Researcher: The target is a tail protein from a viral metagenome: MVKSVERRYGWETTSFRNKEGVLHNTRGPAIKTDYGGGQWDRTWYASGLRHRAGGPAEENSDGRQWWYTHGKLHRTDGPAVTFPEGNAVGHQFWIDGVPYTKEAFDLQAALMNLQIA

The starting design is an 87-residue minibinder: MEKIYDVKVKLFSLGGKSYYELIVKYKGEVKRYVDKLSQPAELFDRFPIMITREVAEKYFPKYKIKLLKFKALEPNVYFVRILTKEK

The predicted pose of the binder on its target:
């Protein structure tokens, strides 16, 4: 795993790559950028695909939280996509890359929890 | 007077619609903007021109804009450097 720190464009970006040269980090975000002024981005990758177990794989200082499993939007205990603003679009619910209405998501998540538990 | 601005552009698609997020420093502030793309996000060669034009109209309406640099940072995340020149 190779760590890089770059200071370009007035930003500081830290990235981690595996020996194949793709973004990858099992211990934290694979790429993070500090823009200054309290603004930042963090993104988790496993073998070049957005991925994080137990948390959002993409988050920023404005409160964006997007949950991915192996490159697909995915979350079974809540919305996989949030926006800092935009109440009309609101949260979005995704399981394994498939979008659901809130009602359909609640049923699907309940069925999955019964199967797992 | 000529000025250089650095912008990060993130592309994404939700519900069959394409969007972009701009992260830009302007007058010492970092601002984020999310808006809908009028064309599919995969039109990469055309996207830097459209983004430069959109930023120019909103933040630099009295300036001409030239794209100086474009670089892929991550899947669907790009750095864009623009030159503004007073009309």
């Amino acid at each position: 795993m190779v760590k890089s720190v770059e200071r370009r464009y007035g930003w500081e970006t830290t990235s981690f790559r595996n020996k194949e040269g793709v973004l990858h980090n099992t211990r934290g975000p694979a790429i993070k950028t500090d823009y200054g002024g309290g603004q930042w981005d963090r993104t988790w990758y496993a073998s070049g695909l957005r991925h994080r177990a137990g948390g959002p794989a993409e988050e920023n200082s404005d409160g964006r939280q997007w949950w991915y499993t192996h490159g697909k939007l995915h979350r079974t205990d809540g919305p996989a996509v949030t926006f800092p603003e935009g109440n009309a679009v609101g949260h979005q619910f995704w399981i394994d890359g498939v979008p659901y209405t809130k009602e359909a998501f609640d049923l699907q998540a309940a069925l999955m929890n019964l199967q797992i538990a | 007077m000529e000025k250089i601005y650095d912008v990060k552009v993130k592309l994404f698609s939700l519900g069959g619609k394409s969007y972009y997020e701009l992260i830009v420093k302007y007058k010492g502030e970092v601002k984020r903007y999310v808006d809908k793309l009028s064309q599919p996000a995969e039109l990469f060669d055309r996207f830097p021109i459209m983004i430069t034009r959109e930023v120019a109209e909103k933040y630099f309406p009295k300036y001409k804009i030239k794209l100086l640099k474009f670089k892929a940072l991550e899947p669907n995340v790009y750095f864009v450097r623009i030159l503004t020149k007073e009309k």

Modeller: None of these binders has been made or tested, so all structures and binding effects are predictions.

Researcher: Does K25E raise binding over the starting design, our baseline?

Modeller: It doesn't; predicted binding is flat. K25, on the binder's second strand, hydrogen-bonds to the backbone of target G10 and Y35. Glutamate loses those bonds and only grazes target W11, so they seem dispensable here. The baseline stays.

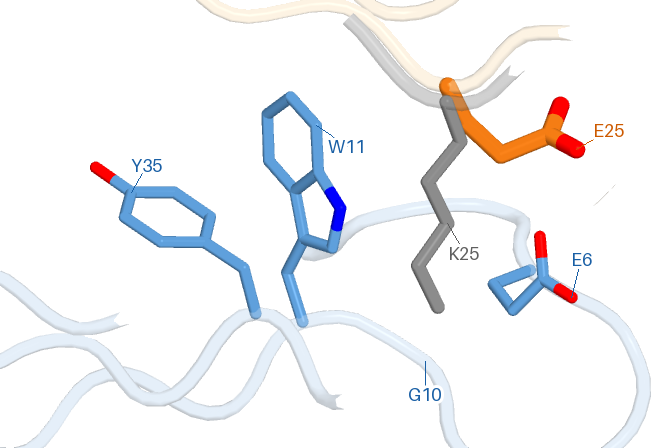
K25E near target G10, W11 and Y35, with the old side chain gray, the new one orange and target residues blue. The close-ups each come from a single predicted structure, whose polar contacts are dashed; the description keeps to bonds found in a majority of the models.

Researcher: After G15S, does the binder attach better?

Modeller: No, it is predicted to attach about as before. The binder's loop glycine just brushes target W94, and serine only skims Q92, W94 and P99, probably too lightly to matter. G15 is kept.

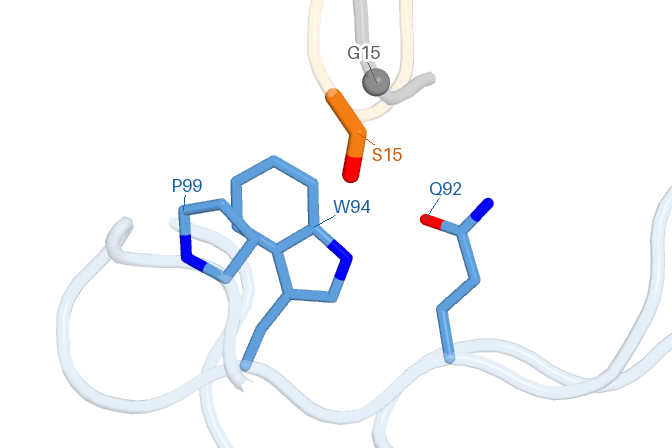
G15S beside target Q92, W94 and P99.

Researcher: Is K71N a tighter or looser binder than the baseline?

Modeller: Neither; modelled affinity matches it. K71, on the binder's fourth strand, lies near target R8, another positive charge. Asparagine removes that pairing but makes little contact itself, and is not adopted.

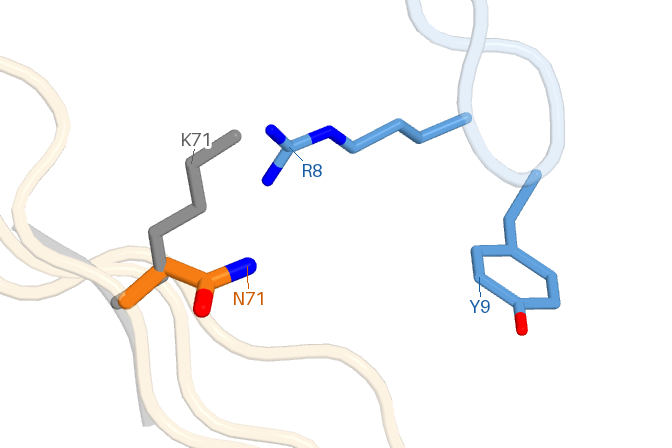
K71N with target R8 and Y9.

Researcher: Does I23Y strengthen, weaken or preserve binding?

Modeller: It weakens it greatly, by this estimate. Isoleucine on the binder's second strand rests against target Y35. The mutant has no reliable predicted placement, so its contacts can't explain the drop. I23 remains.

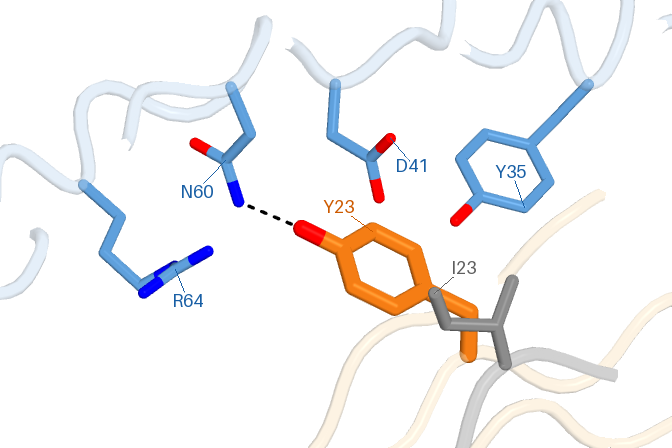
I23Y among target Y35, D41, N60 and R64.

Researcher: How does V30K affect the favourability of binding?

Modeller: It falls sharply in the prediction. V30, on the binder's third strand, nestles against target Y35 and Q39. A long, charged side chain may suit that spot poorly, though the mutant's position on the target is too uncertain to tell. Valine stays.

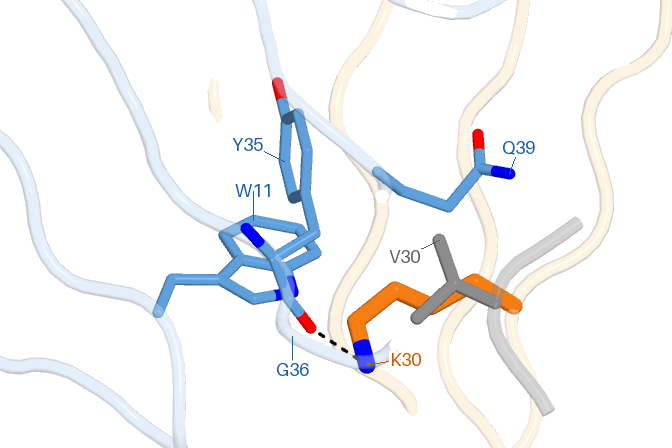
V30K near target W11, Y35, G36 and Q39.

Researcher: Which way does I23F shift affinity?

Modeller: Neither way; predicted affinity is about unchanged, so we keep isoleucine. Phenylalanine trades the packing on target Y35 for glancing contact with W11, Y35 and D41. Since a ring is tolerated, tyrosine's trouble may lie in its hydroxyl.

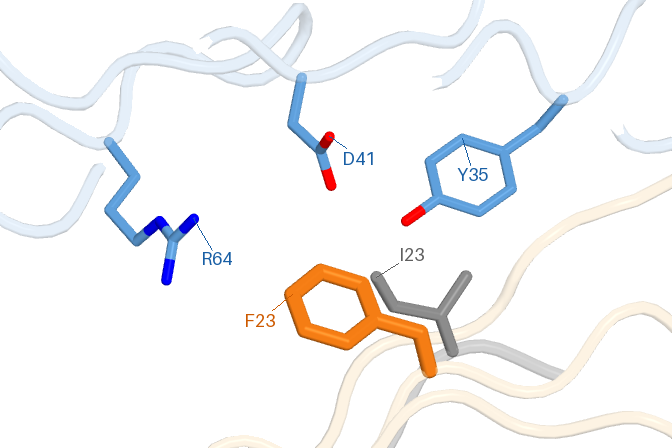
I23F with target Y35, D41 and R64.

Researcher: Does E21D raise binding?

Modeller: It does, by a large predicted margin, and becomes the baseline. Both acids, on the binder's second strand, form a salt bridge with target R64, but aspartate is one carbon shorter. Elsewhere, binder V30 gains packing on target G36, K71 a hydrogen bond to Y9, and L73 packing on Y9, while some contacts of binder D6, K8 and K10 disappear. The shorter bridge may seat the binder differently.

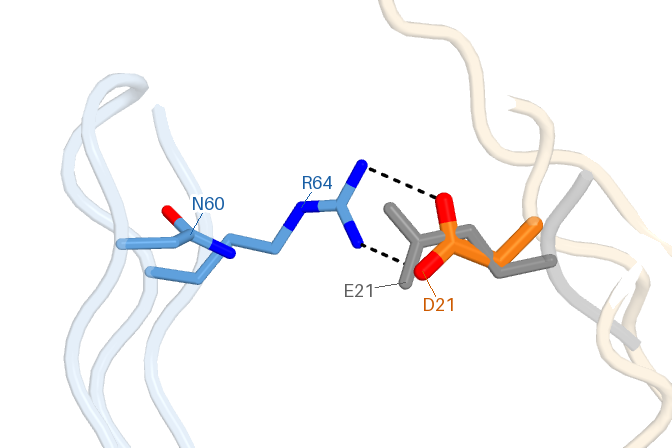
E21D beside target N60 and R64.

Researcher: On this baseline, does the binder attach better after K71N?

Modeller: No, it is predicted to attach less well. Binder K71 is still near target R8, but now also hydrogen-bonds to Y9, which asparagine hardly reaches. That could explain why a previously neutral mutation now has a cost. Lysine is retained.

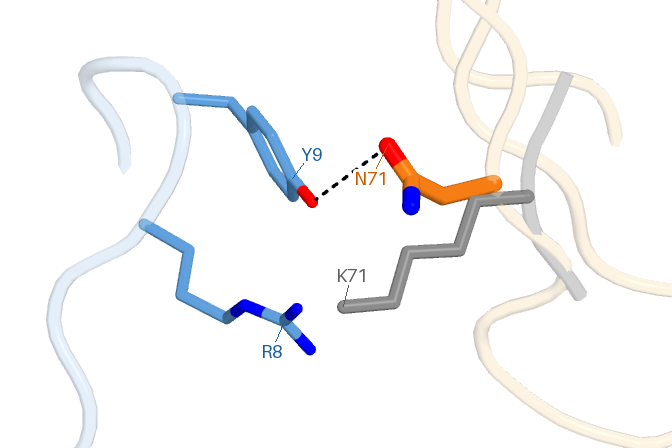
K71N in the E21D background, with target R8 and Y9.

Researcher: Is K8D tighter or looser?

Modeller: Looser, as modelled. K8, on the binder's first strand, lies against target W11 and Y35 and hydrogen-bonds to Y35. Aspartate keeps only the W11 contact, probably lacking the reach to span both rings. A new salt bridge from binder E74 to target R8 doesn't compensate, and K8 stays.

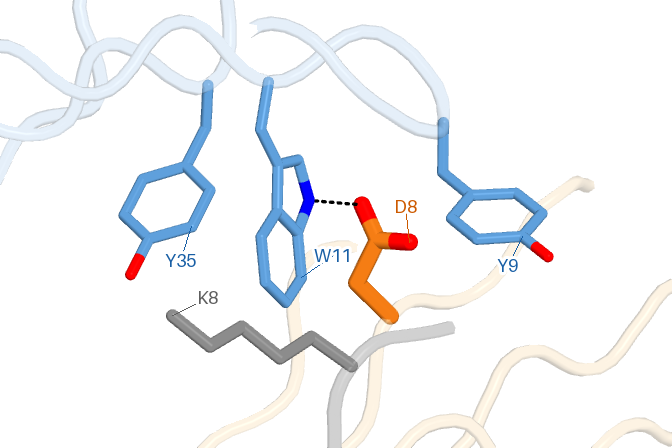
K8D near target Y9, W11 and Y35.

Researcher: What is your estimate for F12Y: stronger, weaker or preserved binding?

Modeller: Much weaker, by this estimate. Either ring, on the binder's first strand, packs against target W66, so the local contacts don't explain it. The added hydroxyl may be costly to bury in nonpolar surroundings, and binder K71 also loses its bond to target Y9. We keep F12.

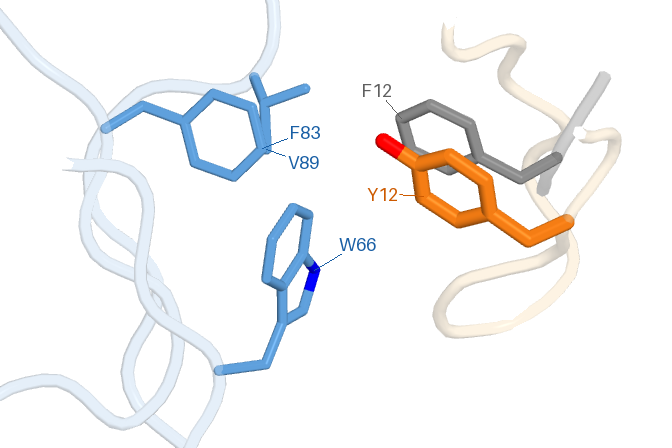
F12Y among target W66, F83 and V89.

Researcher: What does Y19F do to the favourability of binding?

Modeller: It is essentially unaffected in the prediction. This residue on the binder's second strand leans on target V89 with or without its hydroxyl, suggesting the ring does the work. The baseline is unchanged.

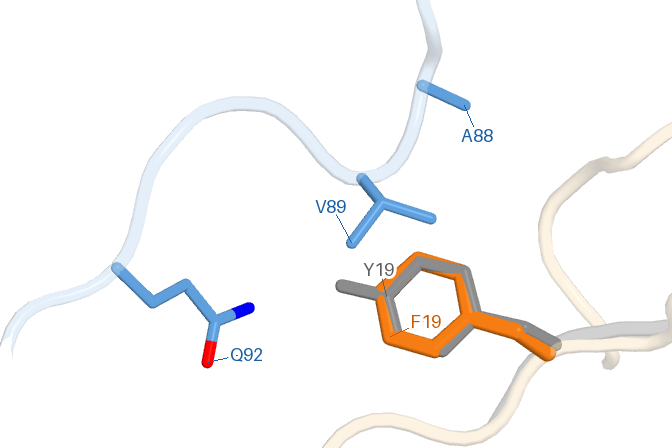
Y19F beside target A88, V89 and Q92.

Researcher: Predict the direction in which L14K shifts affinity.

Modeller: Downward; affinity is expected to drop. L14, on the binder's first strand, fits against target W66, V81, Q92 and W94. Lysine retains W66 and hydrogen-bonds to Y68, and its backbone bonds to Q92. Those bonds apparently can't repay the lost packing and a charge in a largely hydrophobic patch, so leucine stays.

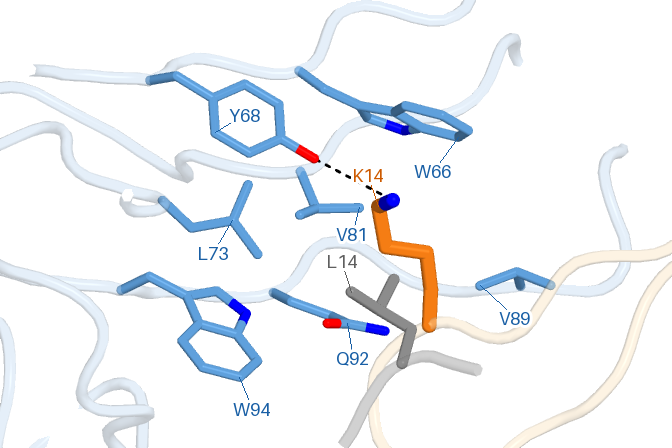
L14K with target W66, Y68, V81, Q92 and W94.

Researcher: Say whether R32Y raises binding.

Modeller: It doesn't; it lowers predicted binding a great deal. R32, on the binder's third strand, forms a salt bridge with target D41 and a hydrogen bond to the W40 backbone. Tyrosine bonds to Q39 and S61 instead, and the contacts that binder V30, K71 and L73 gained with E21D vanish. Arginine's charge and reach seem valuable even with target R64 nearby, and it is kept.

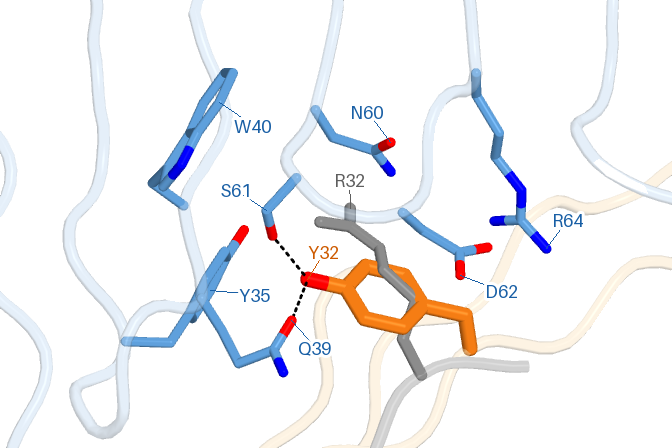
R32Y among target Q39, W40, S61, D62 and R64.

Researcher: Does V30P make the binder attach better?

Modeller: No, it is predicted to attach far less well. Binder V30 now contacts target Y35, G36, G37 and Q39, and proline loses the glycines. Proline also lacks a backbone NH and may distort the strand. With lysine faring badly too, this site seems to suit a compact, strand-friendly residue. Valine remains.

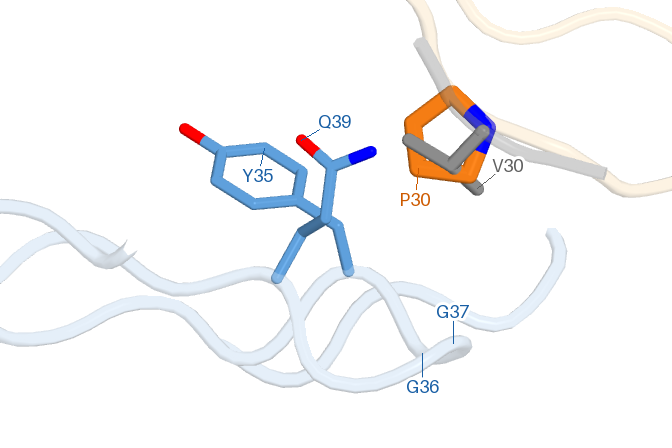
V30P against target Y35, G36, G37 and Q39.

Researcher: Relative to the baseline, is D6N tighter or looser?

Modeller: Tighter in the prediction, and it becomes the baseline. D6, on the binder's first strand, has no persistent target contact at this stage. Asparagine packs on target Y9 and hydrogen-bonds to its backbone, plausibly because an amide can donate a bond where a carboxylate cannot. Binder K10 also gains a salt bridge to target E58, F12 packs on V89, and K25 on G10.

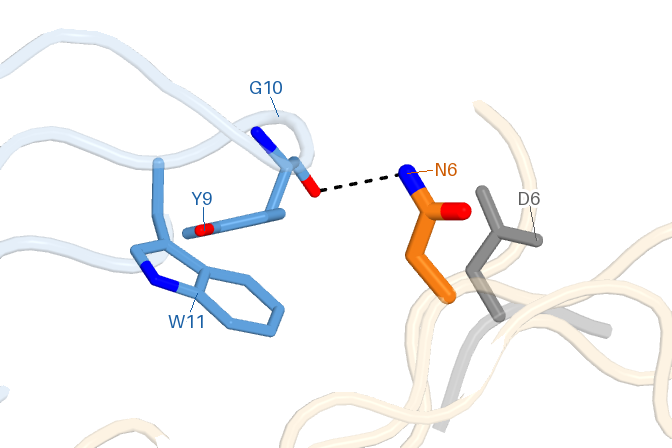
D6N near target Y9, G10 and W11.

Researcher: Does F79W strengthen, weaken or preserve binding?

Modeller: It preserves it, by this estimate. Both rings, on the binder's fifth strand, pack on target Y9 and W11. Tryptophan adds a hydrogen bond to the Y9 backbone, but binder N6 loses its own, so the changes may cancel. F79 stays.

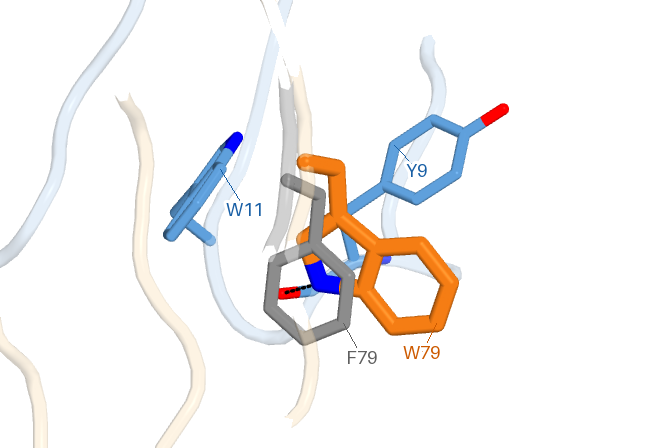
F79W with target Y9 and W11.

Researcher: Which design is best overall?

Modeller: The one carrying D6N+E21D, which has a confidently modelled interface and is predicted to bind far better than the start.

Its sequence is: MEKIYNVKVKLFSLGGKSYYDLIVKYKGEVKRYVDKLSQPAELFDRFPIMITREVAEKYFPKYKIKLLKFKALEPNVYFVRILTKEK

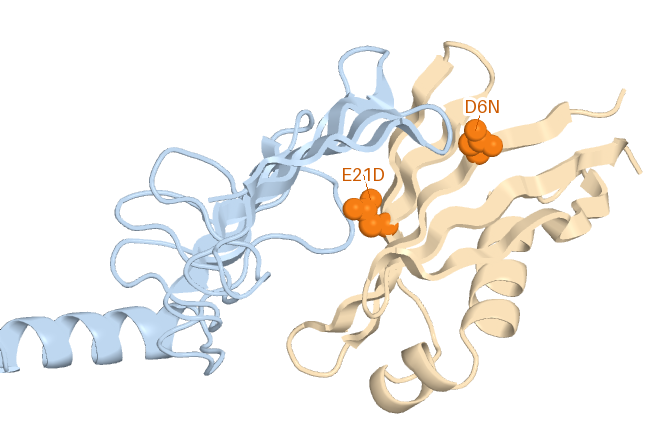
The final complex, with the target pale blue, the binder pale orange and the side chains that differ from the start as orange spheres.

Researcher: What does this target want from a binder?

Modeller: The predictions favor nonpolar side chains on its aromatic surfaces: binder F12 and L14 around target W66, I23 and V30 on Y35, and L73 and F79 on Y9. Binder K8 supplies a long side chain across target W11 and Y35.

Among polar contacts, they favor the short acid D21 facing target R64, arginine at binder position 32 reaching D41 and the W40 backbone, and the amide N6 at the Y9 backbone. Binder K71 is preferred to asparagine where it bonds to target Y9, although that bond is absent from the final model.

They disfavor tyrosine at binder positions 12, 23 and 32, lysine at 14 and 30, proline at 30 and aspartate at 8. Positions 15, 19, 25 and 79 tolerate the substitutions tried, as does 23 with phenylalanine. Extra hydrogen bonds alone don't ensure better predicted binding, especially when they displace hydrophobic packing or a salt bridge.